# Side-chain changes in a minibinder against a Dyadobacter McjB domain protein

The target is the microcin J25-processing protein McjB C-terminal domain-containing protein from Dyadobacter.

Target sequence: MSKIGKLIRRWRNLSGPEKWIFLRATWCLLWIKAGLVLLPFPTFRKWYHRLSSPSRLQEPDPGLTQRTVWAVDTAANLLPLELLCLPRALATKYLLRNFPALTLEIGIEINPAKQFEAHAWVEQNGNIIIGRWPETVSYKRLWVWE

Starting binder: SMSPDEIDAVLARIKLRIQEVAFKLMVEGGPELRRRLLDLFEEYVRVYEDAGGRVKSQKLREMYVPAKRILDEYRQ

Predicted complex (target, then binder):
């Protein structure tokens, strides 16, 4: 089965609400990637902060949280763009911005080759919801994205 | 010697540079960015330790522990 045929079958099997979440995640990843590539970091950070400010805090919905994370990871894997940890964390925090206690964490680790590795992930109430790493890696949290 | 306000300003500037380099490392990668990140961590820790407890900002103090731990692991 061709790659395009597999994609069409996956799209057809999504429910309406799943399709909508997927489209929102896709659009979000695209504008975040464009901003990361085209804007200076201080400018992107300013606009992201403004756009990601909560309009009205809502009670957490674990089902919606899981579907949003699924949509971000799925869209990021399917798009013909390099969408690694930072765009995925930024998109997830944006999409879930009205839920309380979300933090975007930046961490550093030294890999076995003595190289710095940086990683971004999102926590909700201290629990990682996206960007989890394998147990063989131990990122040291340095700051929260503000 | 520097005043506490001058120490905080220097550390804040280094912290901003660390953040910018870490951001670029996540987007671009590469040995030059890794070298710059190491140099910035070394500078942060050196300035912090030379300050002898005169760092006023809580956020700047909170960054020292993980920065020092990262450097200690790098040197092992």
């Amino acid at each position: 089965m061709s790659k395009i045929g597999k994609l069409i079958r996956r799209w057809r099997n999504l429910s309406g609400p799943e399709k909508w979440i997927f489209l929102r995640a896709t659009w979000c990843l695209l504008w975040i990637k464009a901003g990361l590539v085209l804007l200076p970091f201080p400018t992107f950070r300013k606009w992201y902060h403004r756009l990601s400010s909560p309009s009205r805090l809502q009670e957490p919905d674990p089902g919606l949280t899981q579907r949003t994370v699924w949509a971000v990871d799925t869209a990021a894997n399917l798009l013909p763009l390099e969408l690694l940890c930072l765009p995925r964390a930024l998109a997830t925090k944006y999409l879930l911005r009205n839920f309380p206690a979300l933090t975007l964490e930046i961490g550093i680790e030294i890999n076995p080759a003595k190289q710095f590795e940086a990683h971004a992930w999102v926590e909700q109430n201290g629990n990682i919801i996206i960007g989890r790493w394998p147990e063989t890696v131990s990122y040291k949290r340095l700051w929260v994205w503000e | 010697s520097m005043s506490p306000d001058e120490i905080d300003a220097v550390l804040a500037r280094i912290k901003l540079r660390i953040q910018e380099v870490a951001f670029k490392l996540m987007v671009e990668g590469g040995p030059e960015l890794r070298r710059r990140l190491l140099d910035l961590f070394e500078e942060y820790v050196r300035v912090y330790e030379d300050a002898g407890g005169r760092v006023k900002s809580q956020k700047l103090r909170e960054m020292y522990v993980p920065a020092k731990r990262i450097l200690d692991e790098y040197r092992q």

Every structure here was predicted, and every binding outcome comes from scoring those modelled interfaces, with nothing measured.

## Step 1: L38Y

Binder L38, on helix 2, rested against target F116. Changing it to tyrosine left predicted affinity about the same. The ring also met F116, so its extra bulk apparently offered little, and the starting design remained the baseline.

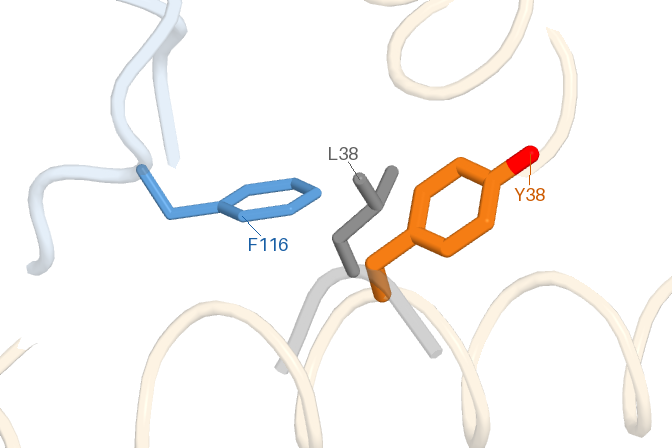
L38Y beside target F116, with the old side chain in gray, the new one in orange and target residues in blue. Each close-up shows one of several predicted models, with close polar atoms joined by dashes; the text goes by what most predictions agree on, which may be fewer bonds.

## Step 2: F41M

The binder's F41, on helix 2, contacted the target's hydrophobic strand residues I108, F116 and L142. The methionine variant was a better predicted binder and became the baseline. M41 had no consistent target partner, but binder V27, E73 and Y74 gained contacts with target L36, I110 and F116, respectively, while binder L25 lost F116. Swapping a rigid ring for a flexible chain may have let the surrounding helices settle better.

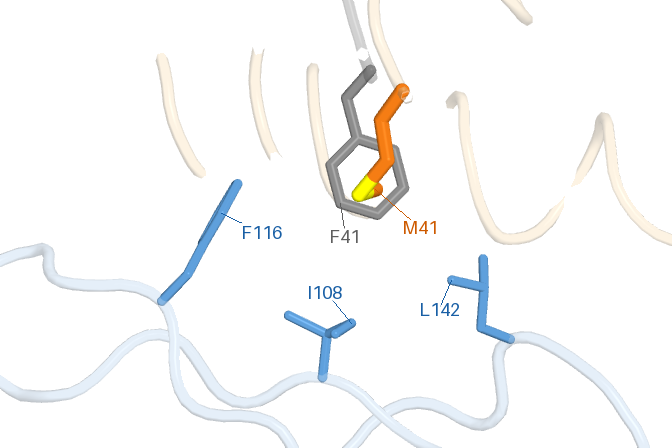
F41M with target I108, F116 and L142.

## Step 3: R34V

On helix 2, binder R34 touched target Q115, hydrogen-bonded to the F116 backbone and formed a salt bridge with E117. With valine, computed binding went down. Only a nonpolar contact with F116 took their place, suggesting that the polar interactions mattered.

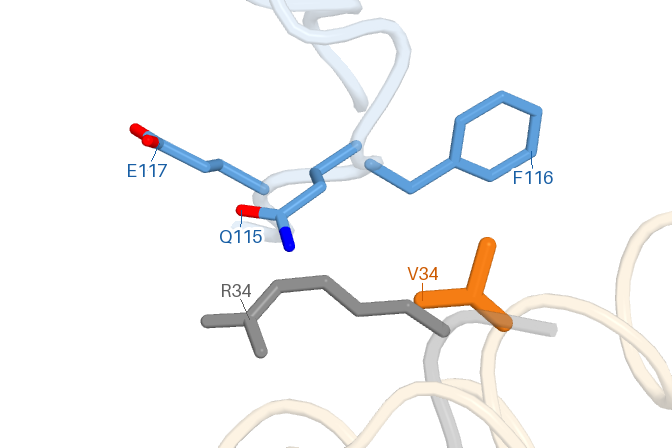
R34V with target Q115, F116 and E117.

## Step 4: M63I

Binder M63, on helix 3, lay against target L142. Isoleucine made no real difference to the score and was not kept. It reached the same leucine, which seems to accept either hydrophobic partner.

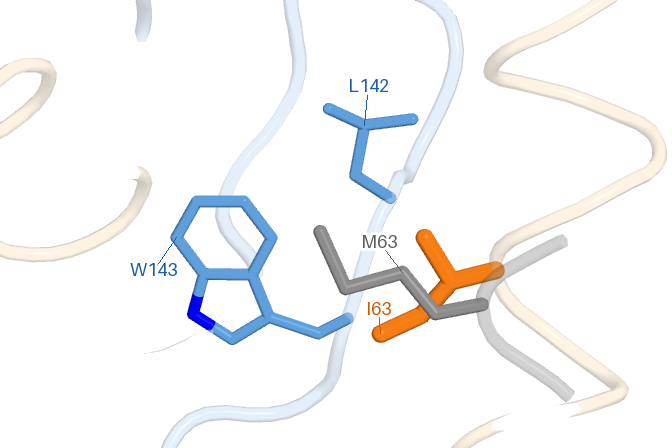
M63I near target L142 and W143.

## Step 5: R34I

This mutation put isoleucine in place of the binder arginine that engaged target Q115, F116 and E117. The variant was predicted to bind far more weakly. Like valine, I34 touched F116 without the hydrogen bond or salt bridge. Contacts with target C85, L36 and I110 also disappeared elsewhere, which may account for the larger drop.

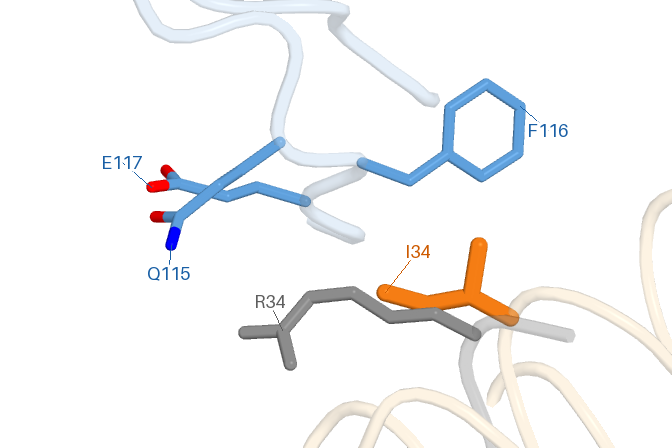
R34I with target Q115, F116 and E117.

## Step 6: L37M

Binder L37 was another helix 2 neighbor of target F116. Methionine here gave a poorer predicted binder. It still met F116, but binder F23 and V27 lost target L36, and binder E73 lost target I110. Leucine's shape may help seat the wider interface.

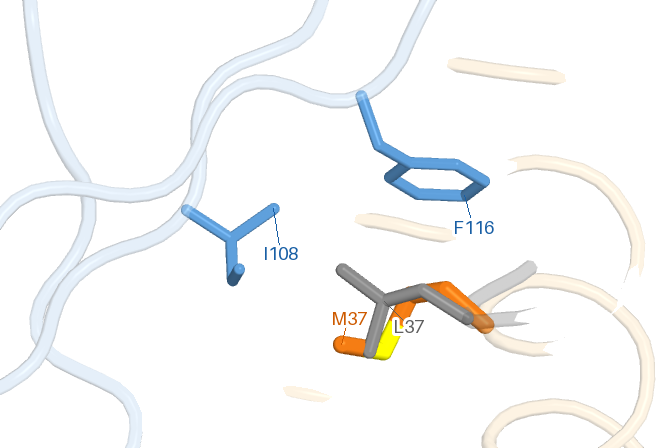
L37M near target I108 and F116.

## Step 7: R69K

Binder R69, on helix 3, ran alongside target K140. Predicted affinity held steady with lysine, and the baseline stood. K69 preserved both the charge and the contact. New contacts elsewhere, with target R45, W145 and E146, brought no evident benefit.

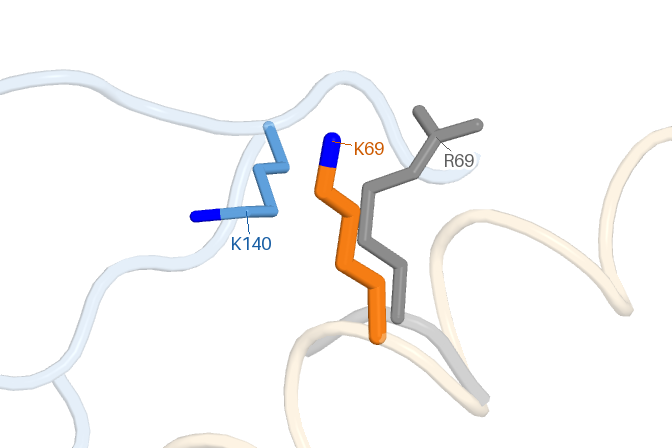
R69K beside target K140.

## Step 8: Q19M

On helix 1, binder Q19 touched target F41 and W143. The methionine variant was level with the baseline by the score. M19 kept target F41 and traded W143 for W145, plausibly an even exchange of aromatic partners.

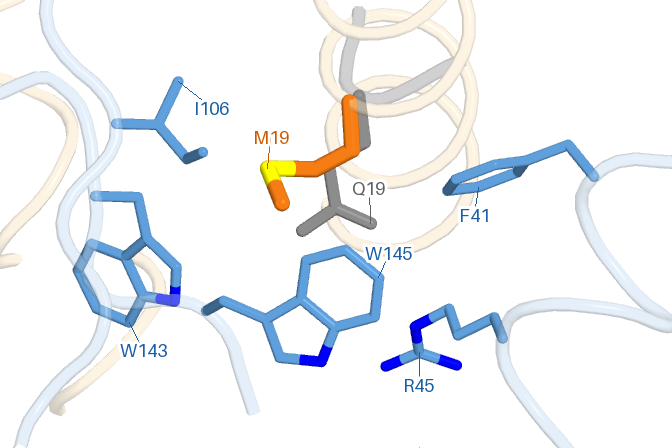
Q19M with target F41, R45, I106, W143 and W145.

## Step 9: R75E

Binder R75, at the end of helix 3, only grazed target K114. Reversing its charge left computed binding essentially unchanged. Glutamate could in principle pair with that lysine, but E75 made no lasting contact, so this position is probably peripheral.

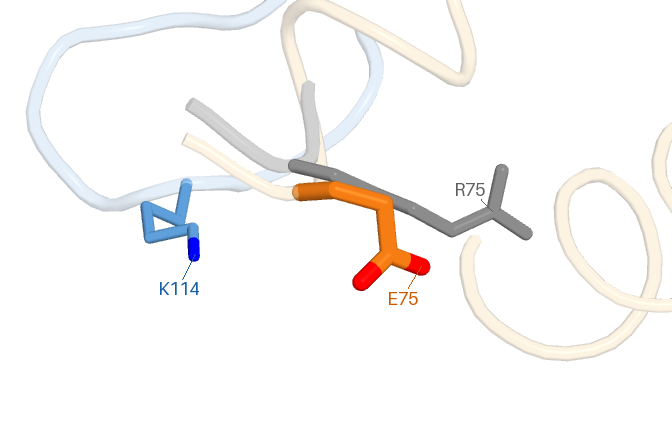
R75E near target K114.

## Step 10: V27E

Binder V27, on helix 1, leaned on target L36. Predicted affinity was higher with glutamate, and V27E joined F41M in the baseline. E27 formed a salt bridge with target K33 and touched P87, while binder M41 now reached target F116. The likely advantage is a longer, acidic side chain that can meet a positive charge beside the hydrophobic patch.

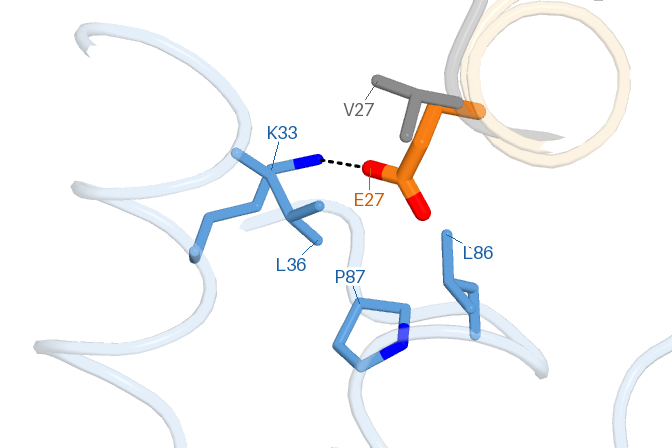
V27E with target K33, L36, L86 and P87.

## Step 11: I70V

Binder I70, on helix 3, contacted target I108, F116 and K140. The valine variant was predicted to bind about as tightly and was not carried forward. V70 retained F116 and K140 and exchanged I108 for I110, suggesting some latitude in side-chain size.

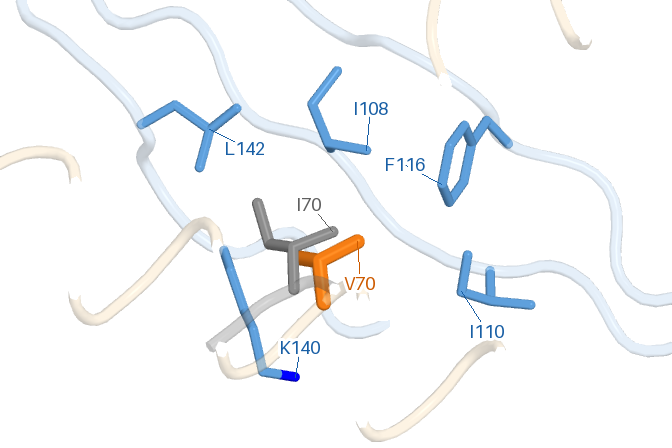
I70V with target I108, I110, F116, K140 and L142.

## Step 12: R34N

In this baseline, binder R34 touched target Q115 and F116, bonded to the F116 backbone and paired with E117. Asparagine gave comparable predicted affinity, so arginine stayed. N34 lost the salt bridge but kept the backbone hydrogen bond, which the valine and isoleucine side chains could not make. That points to the hydrogen bond as the important feature, although a new salt bridge from binder K15 to target E146 may have compensated.

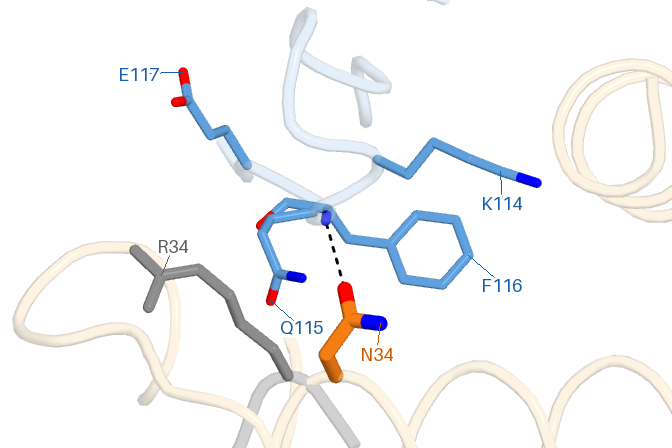
R34N with target K114, Q115, F116 and E117.

## Step 13: E20D

Binder E20, on helix 1, lay against the target's F41. The aspartate variant was inferior by the score. D20 scarcely reached the ring, and binder L16 and Q19 lost contact with it too. Since the charge was unchanged, glutamate's extra methylene probably supplied the necessary reach.

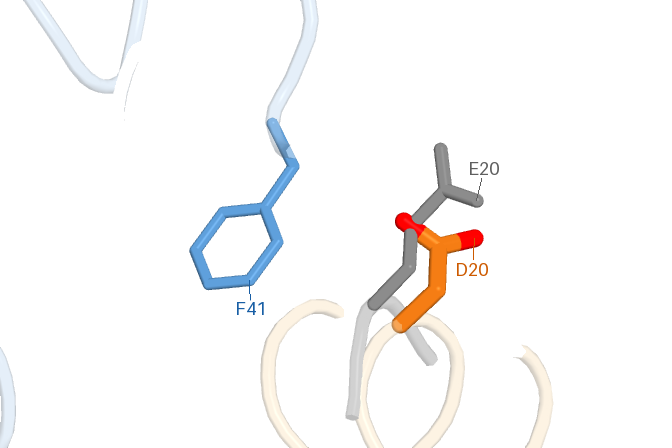
E20D beside target F41.

## Step 14: P66N

Binder P66, within helix 3, touched target L142. With asparagine, the design was predicted to bind far more tightly and became the baseline. N66 contacted target R141 and L142 and hydrogen-bonded to the L142 backbone, while binder F23 gained target F44, I106 and W143. An amide can satisfy an exposed strand backbone group as proline cannot. Removing proline may also have relaxed the helix, and this step does not separate the two effects.

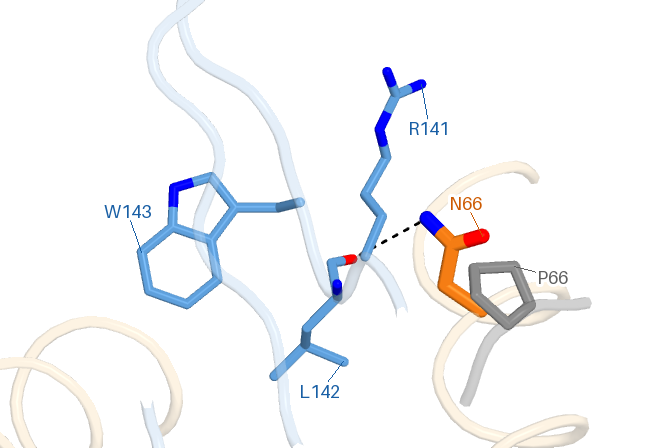
P66N with target R141, L142 and W143.

## Step 15: F23V

Binder F23, on helix 1, nestled among target L36, F41, F44, L86, I106, W143 and W145. Computed binding hardly moved with valine, and phenylalanine was retained. V23 kept only target F41, L86 and W145. The contacts do not explain why so much could be given up.

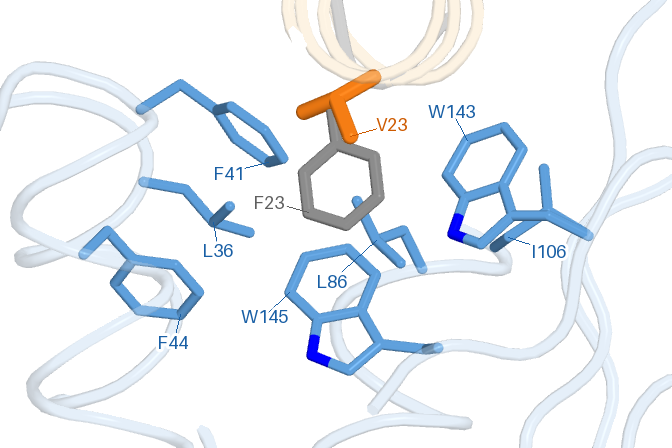
F23V with target L36, F41, F44, L86, I106, W143 and W145.

## Step 16: I70L

Binder I70 now touched target I108, F116, K140 and L142. Leucine produced a similar predicted binder, leaving the baseline in place. L70 met only I108 and L142. Together with the valine result, this suggests that the exact aliphatic shape matters little here.

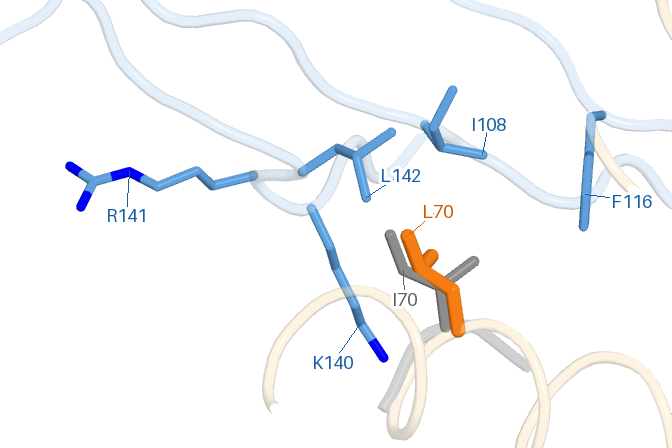
I70L with target I108, F116, K140, R141 and L142.

## Step 17: L38Q

Binder L38 still sat against target F116. Predicted affinity was much the same with glutamine, which was not adopted. Q38 maintained the contact, as tyrosine had, so the position appears to tolerate polarity as well as bulk.

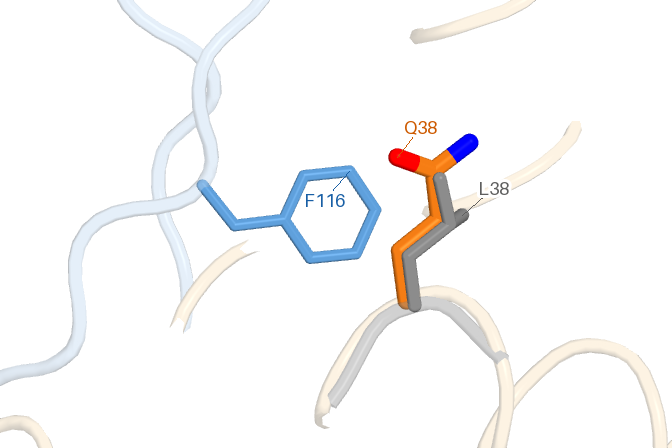
L38Q beside target F116.

## The best design and what the predictions favor

The best design combined F41M, V27E and P66N and was a far better predicted binder than the start.

Final binder: SMSPDEIDAVLARIKLRIQEVAFKLMEEGGPELRRRLLDLMEEYVRVYEDAGGRVKSQKLREMYVNAKRILDEYRQ

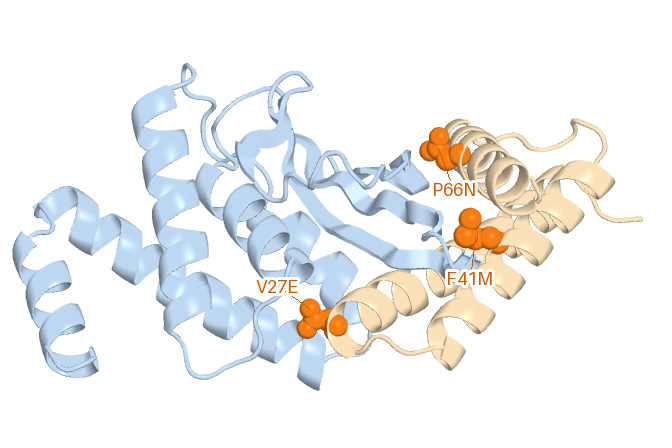
The final complex, with the target in pale blue, the binder in pale orange and the side chains changed by F41M, V27E and P66N as orange spheres.

The predictions favor a binder that covers the target's hydrophobic surfaces and adds well-placed polar bonds. Along the target's strands, that means asparagine at binder position 66, bonding to the L142 backbone, and arginine or asparagine at 34, bonding to the F116 backbone. Around target F116, they prefer leucine to methionine at binder position 37, and methionine to phenylalanine at 41.

On binder helix 1, they favor glutamate both at 27, to pair with target K33, and at 20, to reach target F41. Binder M26, E73 and Y74 also line the modelled interface but were never varied. Binder positions 19, 23, 38, 63, 69, 70 and 75 tolerated the substitutions tried.

By these predictions, the things to avoid in the binder are a branched hydrophobic residue such as valine or isoleucine at 34, a shorter acid at 20 and proline at 66.